Side-chain swaps in a nanobody against a Sphingosinicellaceae N-acetyltransferase

The starting design is a 118-residue nanobody modeled against a helix and neighboring loops of its target, an N-acetyltransferase family protein from Sphingosinicellaceae.

Target sequence: MADPAIIRDARADDDAGILAIVNDAILNTTAWYDHAPWTTEHVAEWRTAKLATGLPLIIADVANGVAGFGTFGPFRARQAYAGTAEHSVYISNTSRGHGYGRQLLEALIGLARTRGLHTLVGGVDSLNAGSLAFHRALGFEEAGRLREVGRKFDRWLTLVFMQKLL

Starting nanobody: QVKLEESGGGLVQAGGSLRLSCAASGRGFDEYSMGWFRQTPGKERELVAAIEVLGGITHYADSVKGRFTISRDNAKSTVYLQMNSLKPEDTAVYYCAAIDTKGRIIYWGPGTQVTVSS

Predicted starting complex, target first:
Amino acid sequence: MADPAIIRDARADDDAGILAIVNDAILNTTAWYDHAPWTTEHVAEWRTAKLATGLPLIIADVANGVAGFGTFGPFRARQAYAGTAEHSVYISNTSRGHGYGRQLLEALIGLARTRGLHTLVGGVDSLNAGSLAFHRALGFEEAGRLREVGRKFDRWLTLVFMQKLL
Amino acid sequence: QVKLEESGGGLVQAGGSLRLSCAASGRGFDEYSMGWFRQTPGKERELVAAIEVLGGITHYADSVKGRFTISRDNAKSTVYLQMNSLKPEDTAVYYCAAIDTKGRIIYWGPGTQVTVSS
């Protein structure tokens, strides 16, 4: 059995764990389209700005620290899109395969419903079969594909939008 | 692209007031949440106040709650920080920030000095 996780709001003590996950995603995966690694100051500023603007940043807290984090924000910053949020879930490389992503995304779905959101959308690399299957298991459907819109590791990336009506 | 410029800083006696303004030029001010951060020498920048892009949510650091008020005027592409009952510990460089839908700070202003004398 995996270590149990507590799903909770992020706080300053989590910044080092969040930074490690963000920088692994930036440097080693197609899950994050930035190219330059973040700093400790960047994480702290991001966390505080996110929470201060009413957006969730939640942690899967386990015995060894931060196993993952989840968040959402407006899909687009126009009033007509106010009912739609784009979510993200990231799991530490060493913590994958233990159900923490499901717990985080289930928590984000619950938060979205409590806030009266109508739609969640998540962007997934077309070659990430695990993430696509993960989203389908939680009731998301493919809503569209944008072929070859990202570039990383000398290849073009196709972005799949996975959508859940709430 | 948005360019931010703060004004209204200066020297003030403890108990006094200042109003900071942050004027945005360029396109898209109405697409960002806006924040005020401050920094003292040798410390990390800290969030002071934020106002959500659609205008429904404001937030304040505990140290300034009840004394500072953030507001925005999208028609003038300007965000304000009204600072009342100022204390010497409010002395800092104050930065305006544009915050995207993912909570990332995309643009910073150059900062304005606020100095509160005892």

Numbering runs sequentially along each chain and follows no antibody scheme. Along the helix, binder L47, A50 and H59 gather around target A52, binder I99 rests on target A49, and binder R45, I105 and W108 meet target E45. In the loops, binder D30 and E31 pair with target R78, and binder R104 with target D34. Every structure and binding outcome here comes from prediction, not measurement.

1. The first round makes the CDR2 swap A50V, where the alanine lies against target A52. In this binder, A50V is predicted to reduce binding sharply, and the starting design stays. No reliable pose emerges, so the contacts cannot explain the loss.

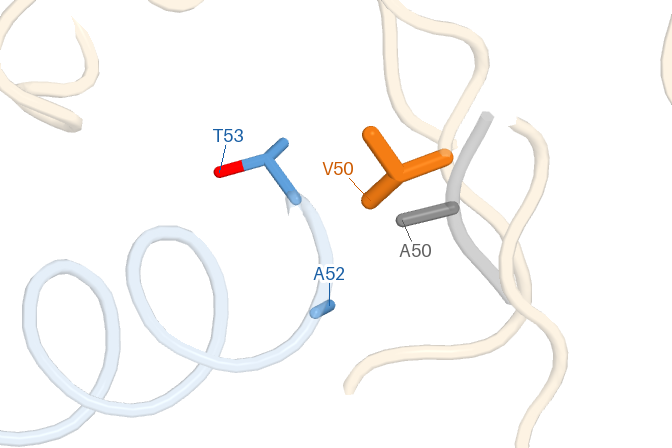
A50V beside target A52 and T53, with the old side chain gray, the new one orange and target residues blue. Only one of the repeated predictions is pictured each time, with dashes for its possible hydrogen bonds; the discussion ignores those that don't recur across predictions.

2. L54Y replaces a CDR2 leucine that touches target Q79. The variant is expected to gain affinity and becomes the best design so far. The tyrosine spreads over target P74, A77, R78, Q79 and A82 and hydrogen-bonds to the backbone of target R76. Its broad ring probably covers this loop better, outweighing a lost hydrogen bond between binder K102 and target K50.

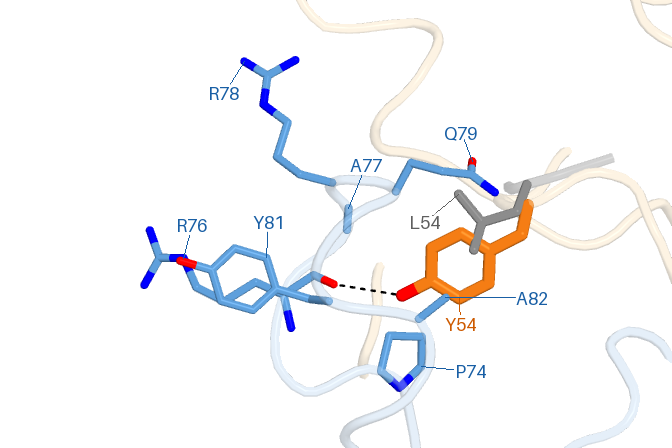
L54Y with target P74, R76, A77, R78, Q79 and A82.

3. S33R lengthens a CDR1 serine that only grazes target T53. All told, the modeled variant binds far more weakly than the best design so far and is dropped. Its placement is uncertain, but a long, positive side chain may not fit here.

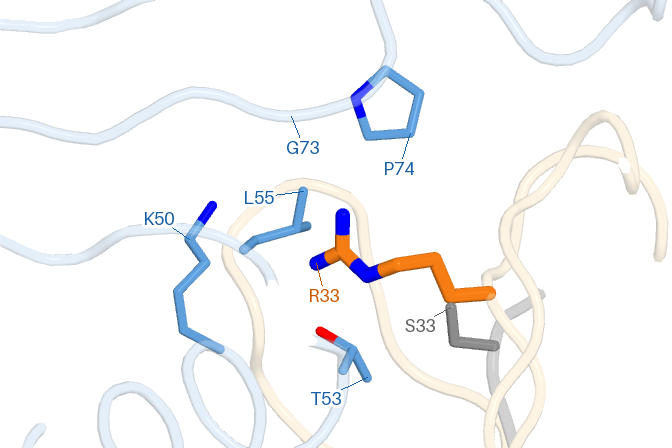
S33R near target K50, T53, L55 and P74.

4. T101S removes a methyl group from a CDR3 threonine resting on target P74 and A77. The mutant should bind less avidly than the best design so far, so threonine stays. No dependable pose results, though the methyl plausibly supplies useful nonpolar contact with the loop.

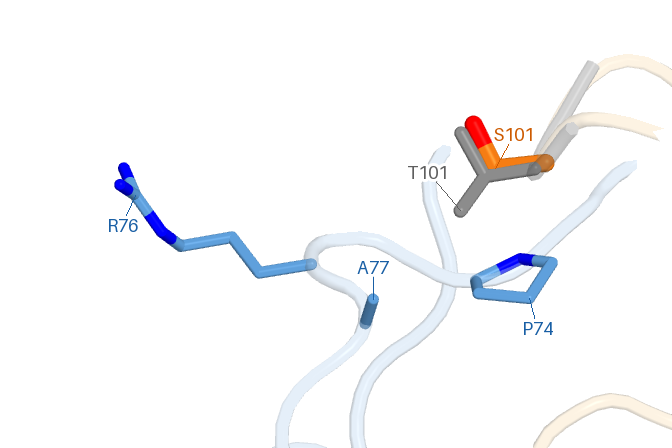
T101S beside target P74, R76 and A77.

5. I99E puts an acid in place of the CDR3 isoleucine covering target A49. Seemingly, the variant's predicted affinity is far lower than that of the best design so far, and it is discarded. The model settles on no clear arrangement. Burying a carboxylate against an alanine is a likely cost.

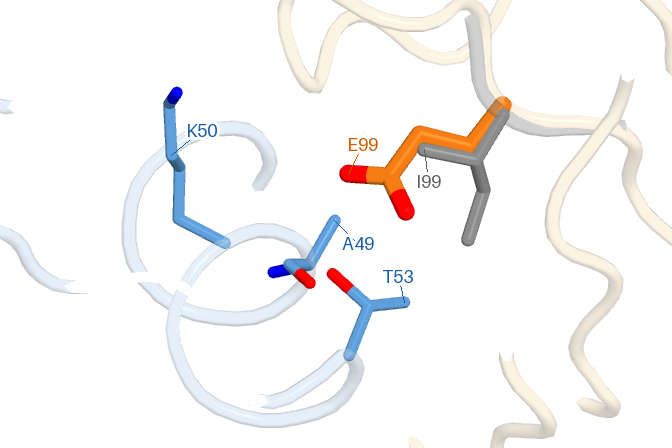
I99E, laid onto the earlier design's pose, with target A49, K50 and T53.

6. A50Y/R104V changes both the alanine against target A52 and the CDR3 arginine paired with target D34. As modeled, the pair appears to impair binding severely and is not kept. The pose is unresolved. Crowding at the helix, loss of the salt bridge or both could be responsible.

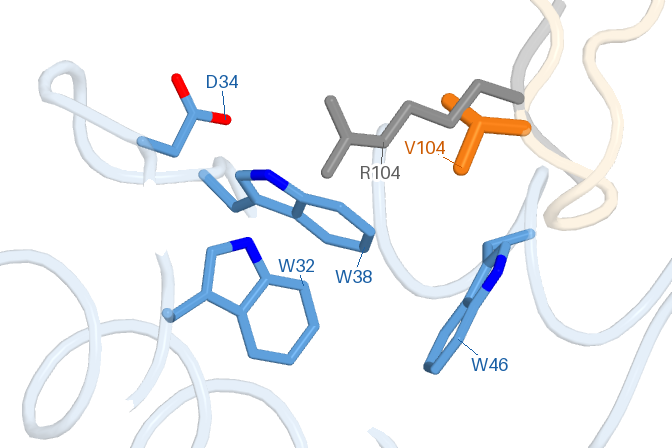
R104V with target W32, D34, W38 and W46.

7. A50V/E52R alters the same alanine and a CDR2 glutamate that forms a salt bridge with target R115. In this binder, the pair greatly boosts predicted binding, and both swaps join L54Y. V50 still meets target A52, while R52 lies against target T53 and hydrogen-bonds to its backbone. Binder R45, T101 and K102 gain polar links to target E45, P74 and K50, respectively, while binder Y54 gives up target P74, R76 and A82. Arginine may suit the exposed carbonyls at the helix end. Since A50V alone fares badly in round 1, E52R is the likelier contributor, but it is not tested separately and the background now includes Y54.

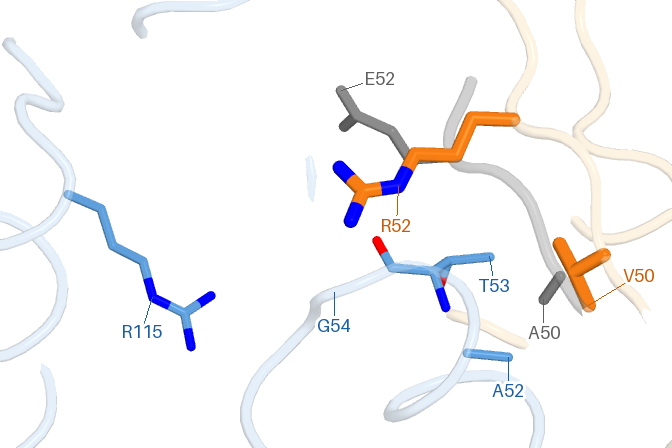
A50V/E52R with target A52, T53, G54 and R115.

8. G55D gives a side chain to a CDR2 glycine with no consistent target contact. The variant is predicted to gain affinity, and the swap is carried forward. D55 makes no lasting contact either, but binder Y54 gains packing and a hydrogen bond to the backbone at target A77, and binder K102 reaches target G73. The benefit is presumably indirect, perhaps through the shape of CDR2.

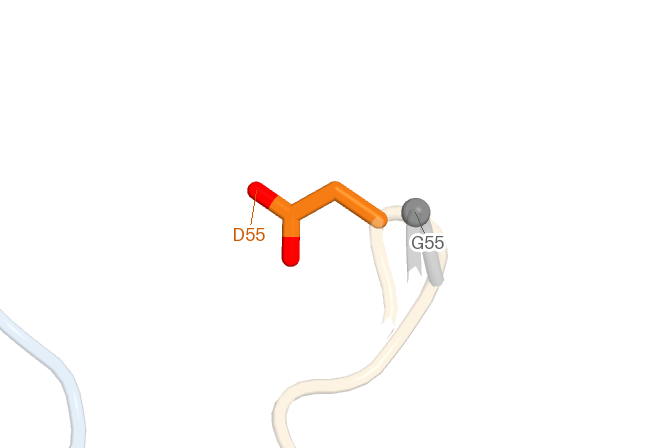
G55D, with no target residue near enough to draw.

9. G103E changes a CDR3 glycine that skims target W46, A49, K50 and L55. The mutant is expected to bind much less avidly than the best design so far, so glycine stays. No convincing pose is found, possibly because there is little room for a side chain so near the helix.

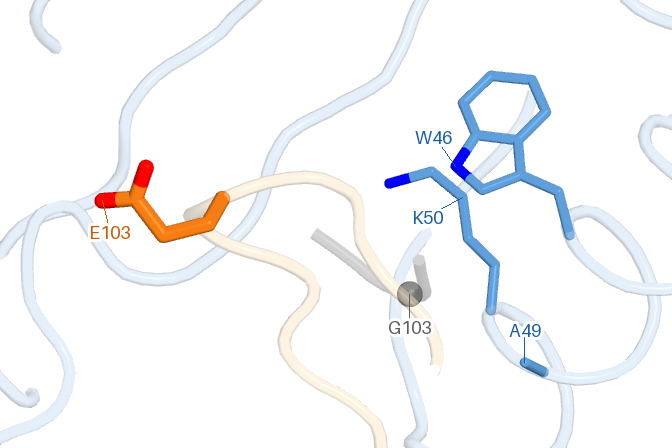
G103E, laid onto the earlier design's pose, with target W46, A49 and K50.

10. Y54R replaces the tyrosine lying across target A77, R78 and Q79. All told, the variant is computed to bind far more weakly and is set aside. Its contacts are uncertain, but it gives up the ring and may be repelled by target R78.

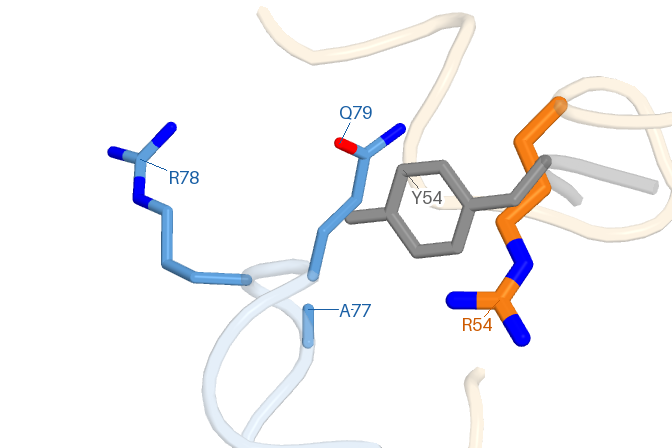
Y54R beside target A77, R78 and Q79.

11. V50Y/Y54D enlarges the valine on target A52 and puts an acid in place of the tyrosine on target A77 to Q79. Predicted affinity is seemingly far below that of the best design so far, and neither swap is kept. No trustworthy pose emerges. Excess bulk at binder position 50 would fit round 6, but losing the ring at 54 could suffice.

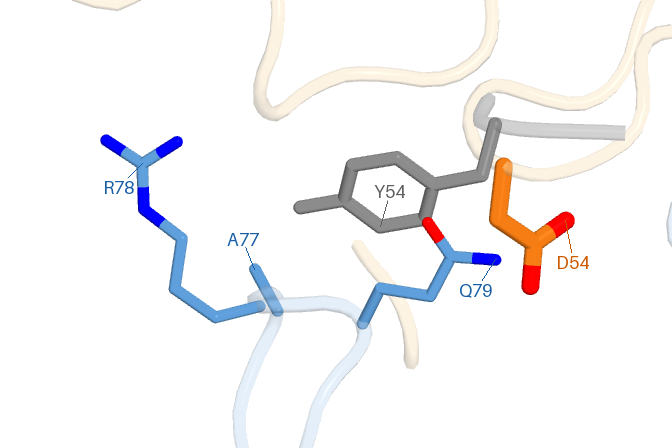
Y54D, laid onto the earlier design's pose, with target A77, R78 and Q79.

12. Y54L/K102L reverts that tyrosine and replaces a CDR3 lysine that touches target G73, bonds to the backbone of target P74 and pairs with target E86. The modeled combination appears to impair binding and is dropped. L54 touches target P74, A77 and R78 without a hydrogen bond. L102 keeps only its backbone hydrogen bonds to target W46 and K50, and binder R104 loses its salt bridge to target D34. Lost polar contacts probably matter, although the cost cannot be divided between the swaps.

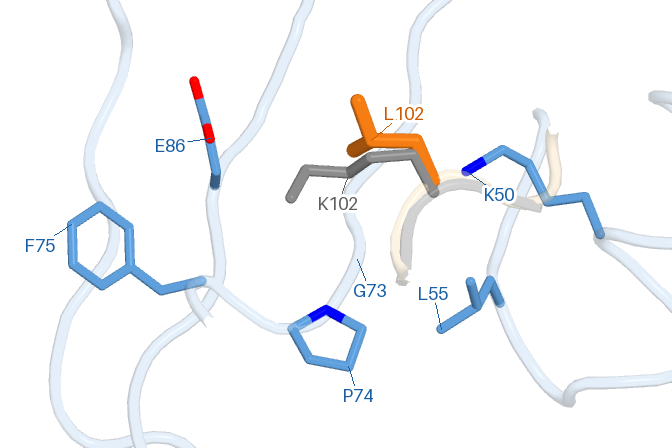
K102L with target K50, G73, P74 and E86.

13. S33K returns to the serine at the edge of target T53. In this binder, the swap strongly reduces predicted binding, so serine stays. As with arginine, the pose is indeterminate, again suggesting that length or positive charge is poorly tolerated.

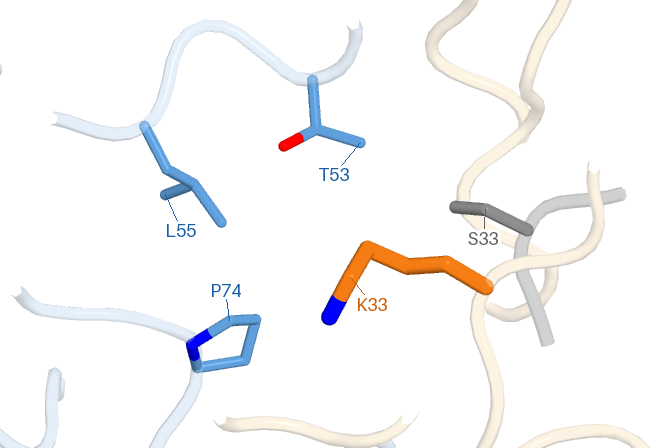
S33K near target T53, L55 and P74.

14. H59R exchanges a CDR2 histidine resting on target A52. The variant is expected to lose much affinity and is rejected. R59 still touches target A52, and binder Y54 gains target P74, but binder E31, F37 and E44 lose their packing against target R78, E45 and E41, respectively. The longer side chain may shift the whole nanobody.

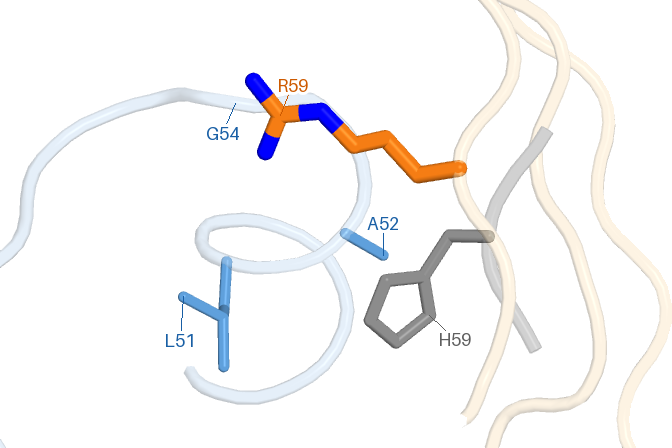
H59R beside target L51, A52 and G54.

15. Y54K/R104P replaces the tyrosine on target A77 to Q79 and the arginine that pairs with target D34 and leans on target W38 and W46. By prediction, the mutant should bind far less avidly than the best design so far, and it is not retained. It cannot be placed reliably. The missing ring, the missing salt bridge or a proline-distorted CDR3 could each contribute.

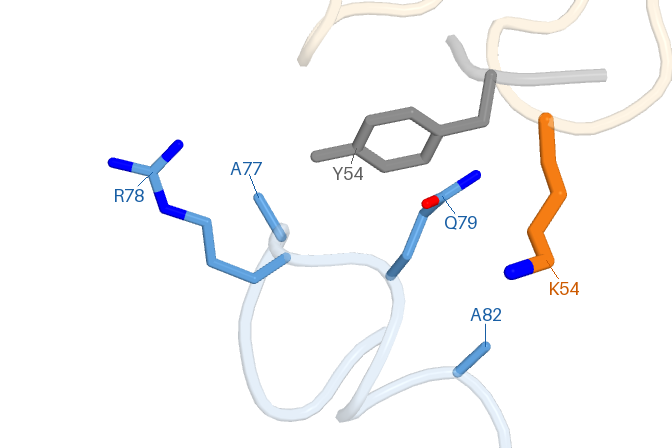
Y54K with target A77, R78, Q79 and A82.

The best design overall comes from round 8 and carries A50V/E52R/L54Y/G55D. It is predicted to bind far better than the start, with a confidently modeled interface.

Final nanobody: QVKLEESGGGLVQAGGSLRLSCAASGRGFDEYSMGWFRQTPGKERELVAVIRVYDGITHYADSVKGRFTISRDNAKSTVYLQMNSLKPEDTAVYYCAAIDTKGRIIYWGPGTQVTVSS

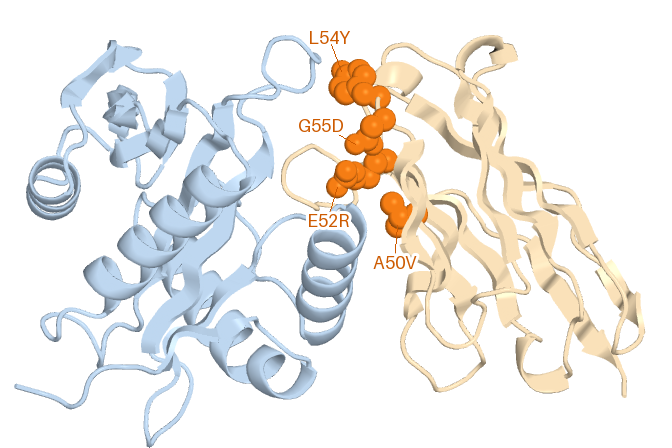
The whole final complex, with the target pale blue, the binder pale orange and side chains that differ from the start as orange spheres.

The predictions favor a binder that covers the target helix with a close-fitting, largely nonpolar surface: binder L47, V50 and H59 around target A52, and binder I99 on target A49. Valine at 50 is favored only in designs that also have Y54 and R52, the arginine that reaches the backbone of target T53. On the target loop from P74 to Q79, they favor an aromatic hydrogen-bond donor at binder 54 and threonine at 101, with aspartate at 55 helping indirectly. Complementary charges surround these patches, as binder E31, R45, K102 and R104 pair with target R78, E45, E86 and D34, respectively.

The predictions disfavor long, positive side chains at binder 33, arginine at 54 or 59, glutamate at 99 or 103, and serine at 101. Tyrosine at 50, aspartate or lysine at 54, and replacement of K102 or R104 also look unfavorable, though that evidence comes only from paired swaps.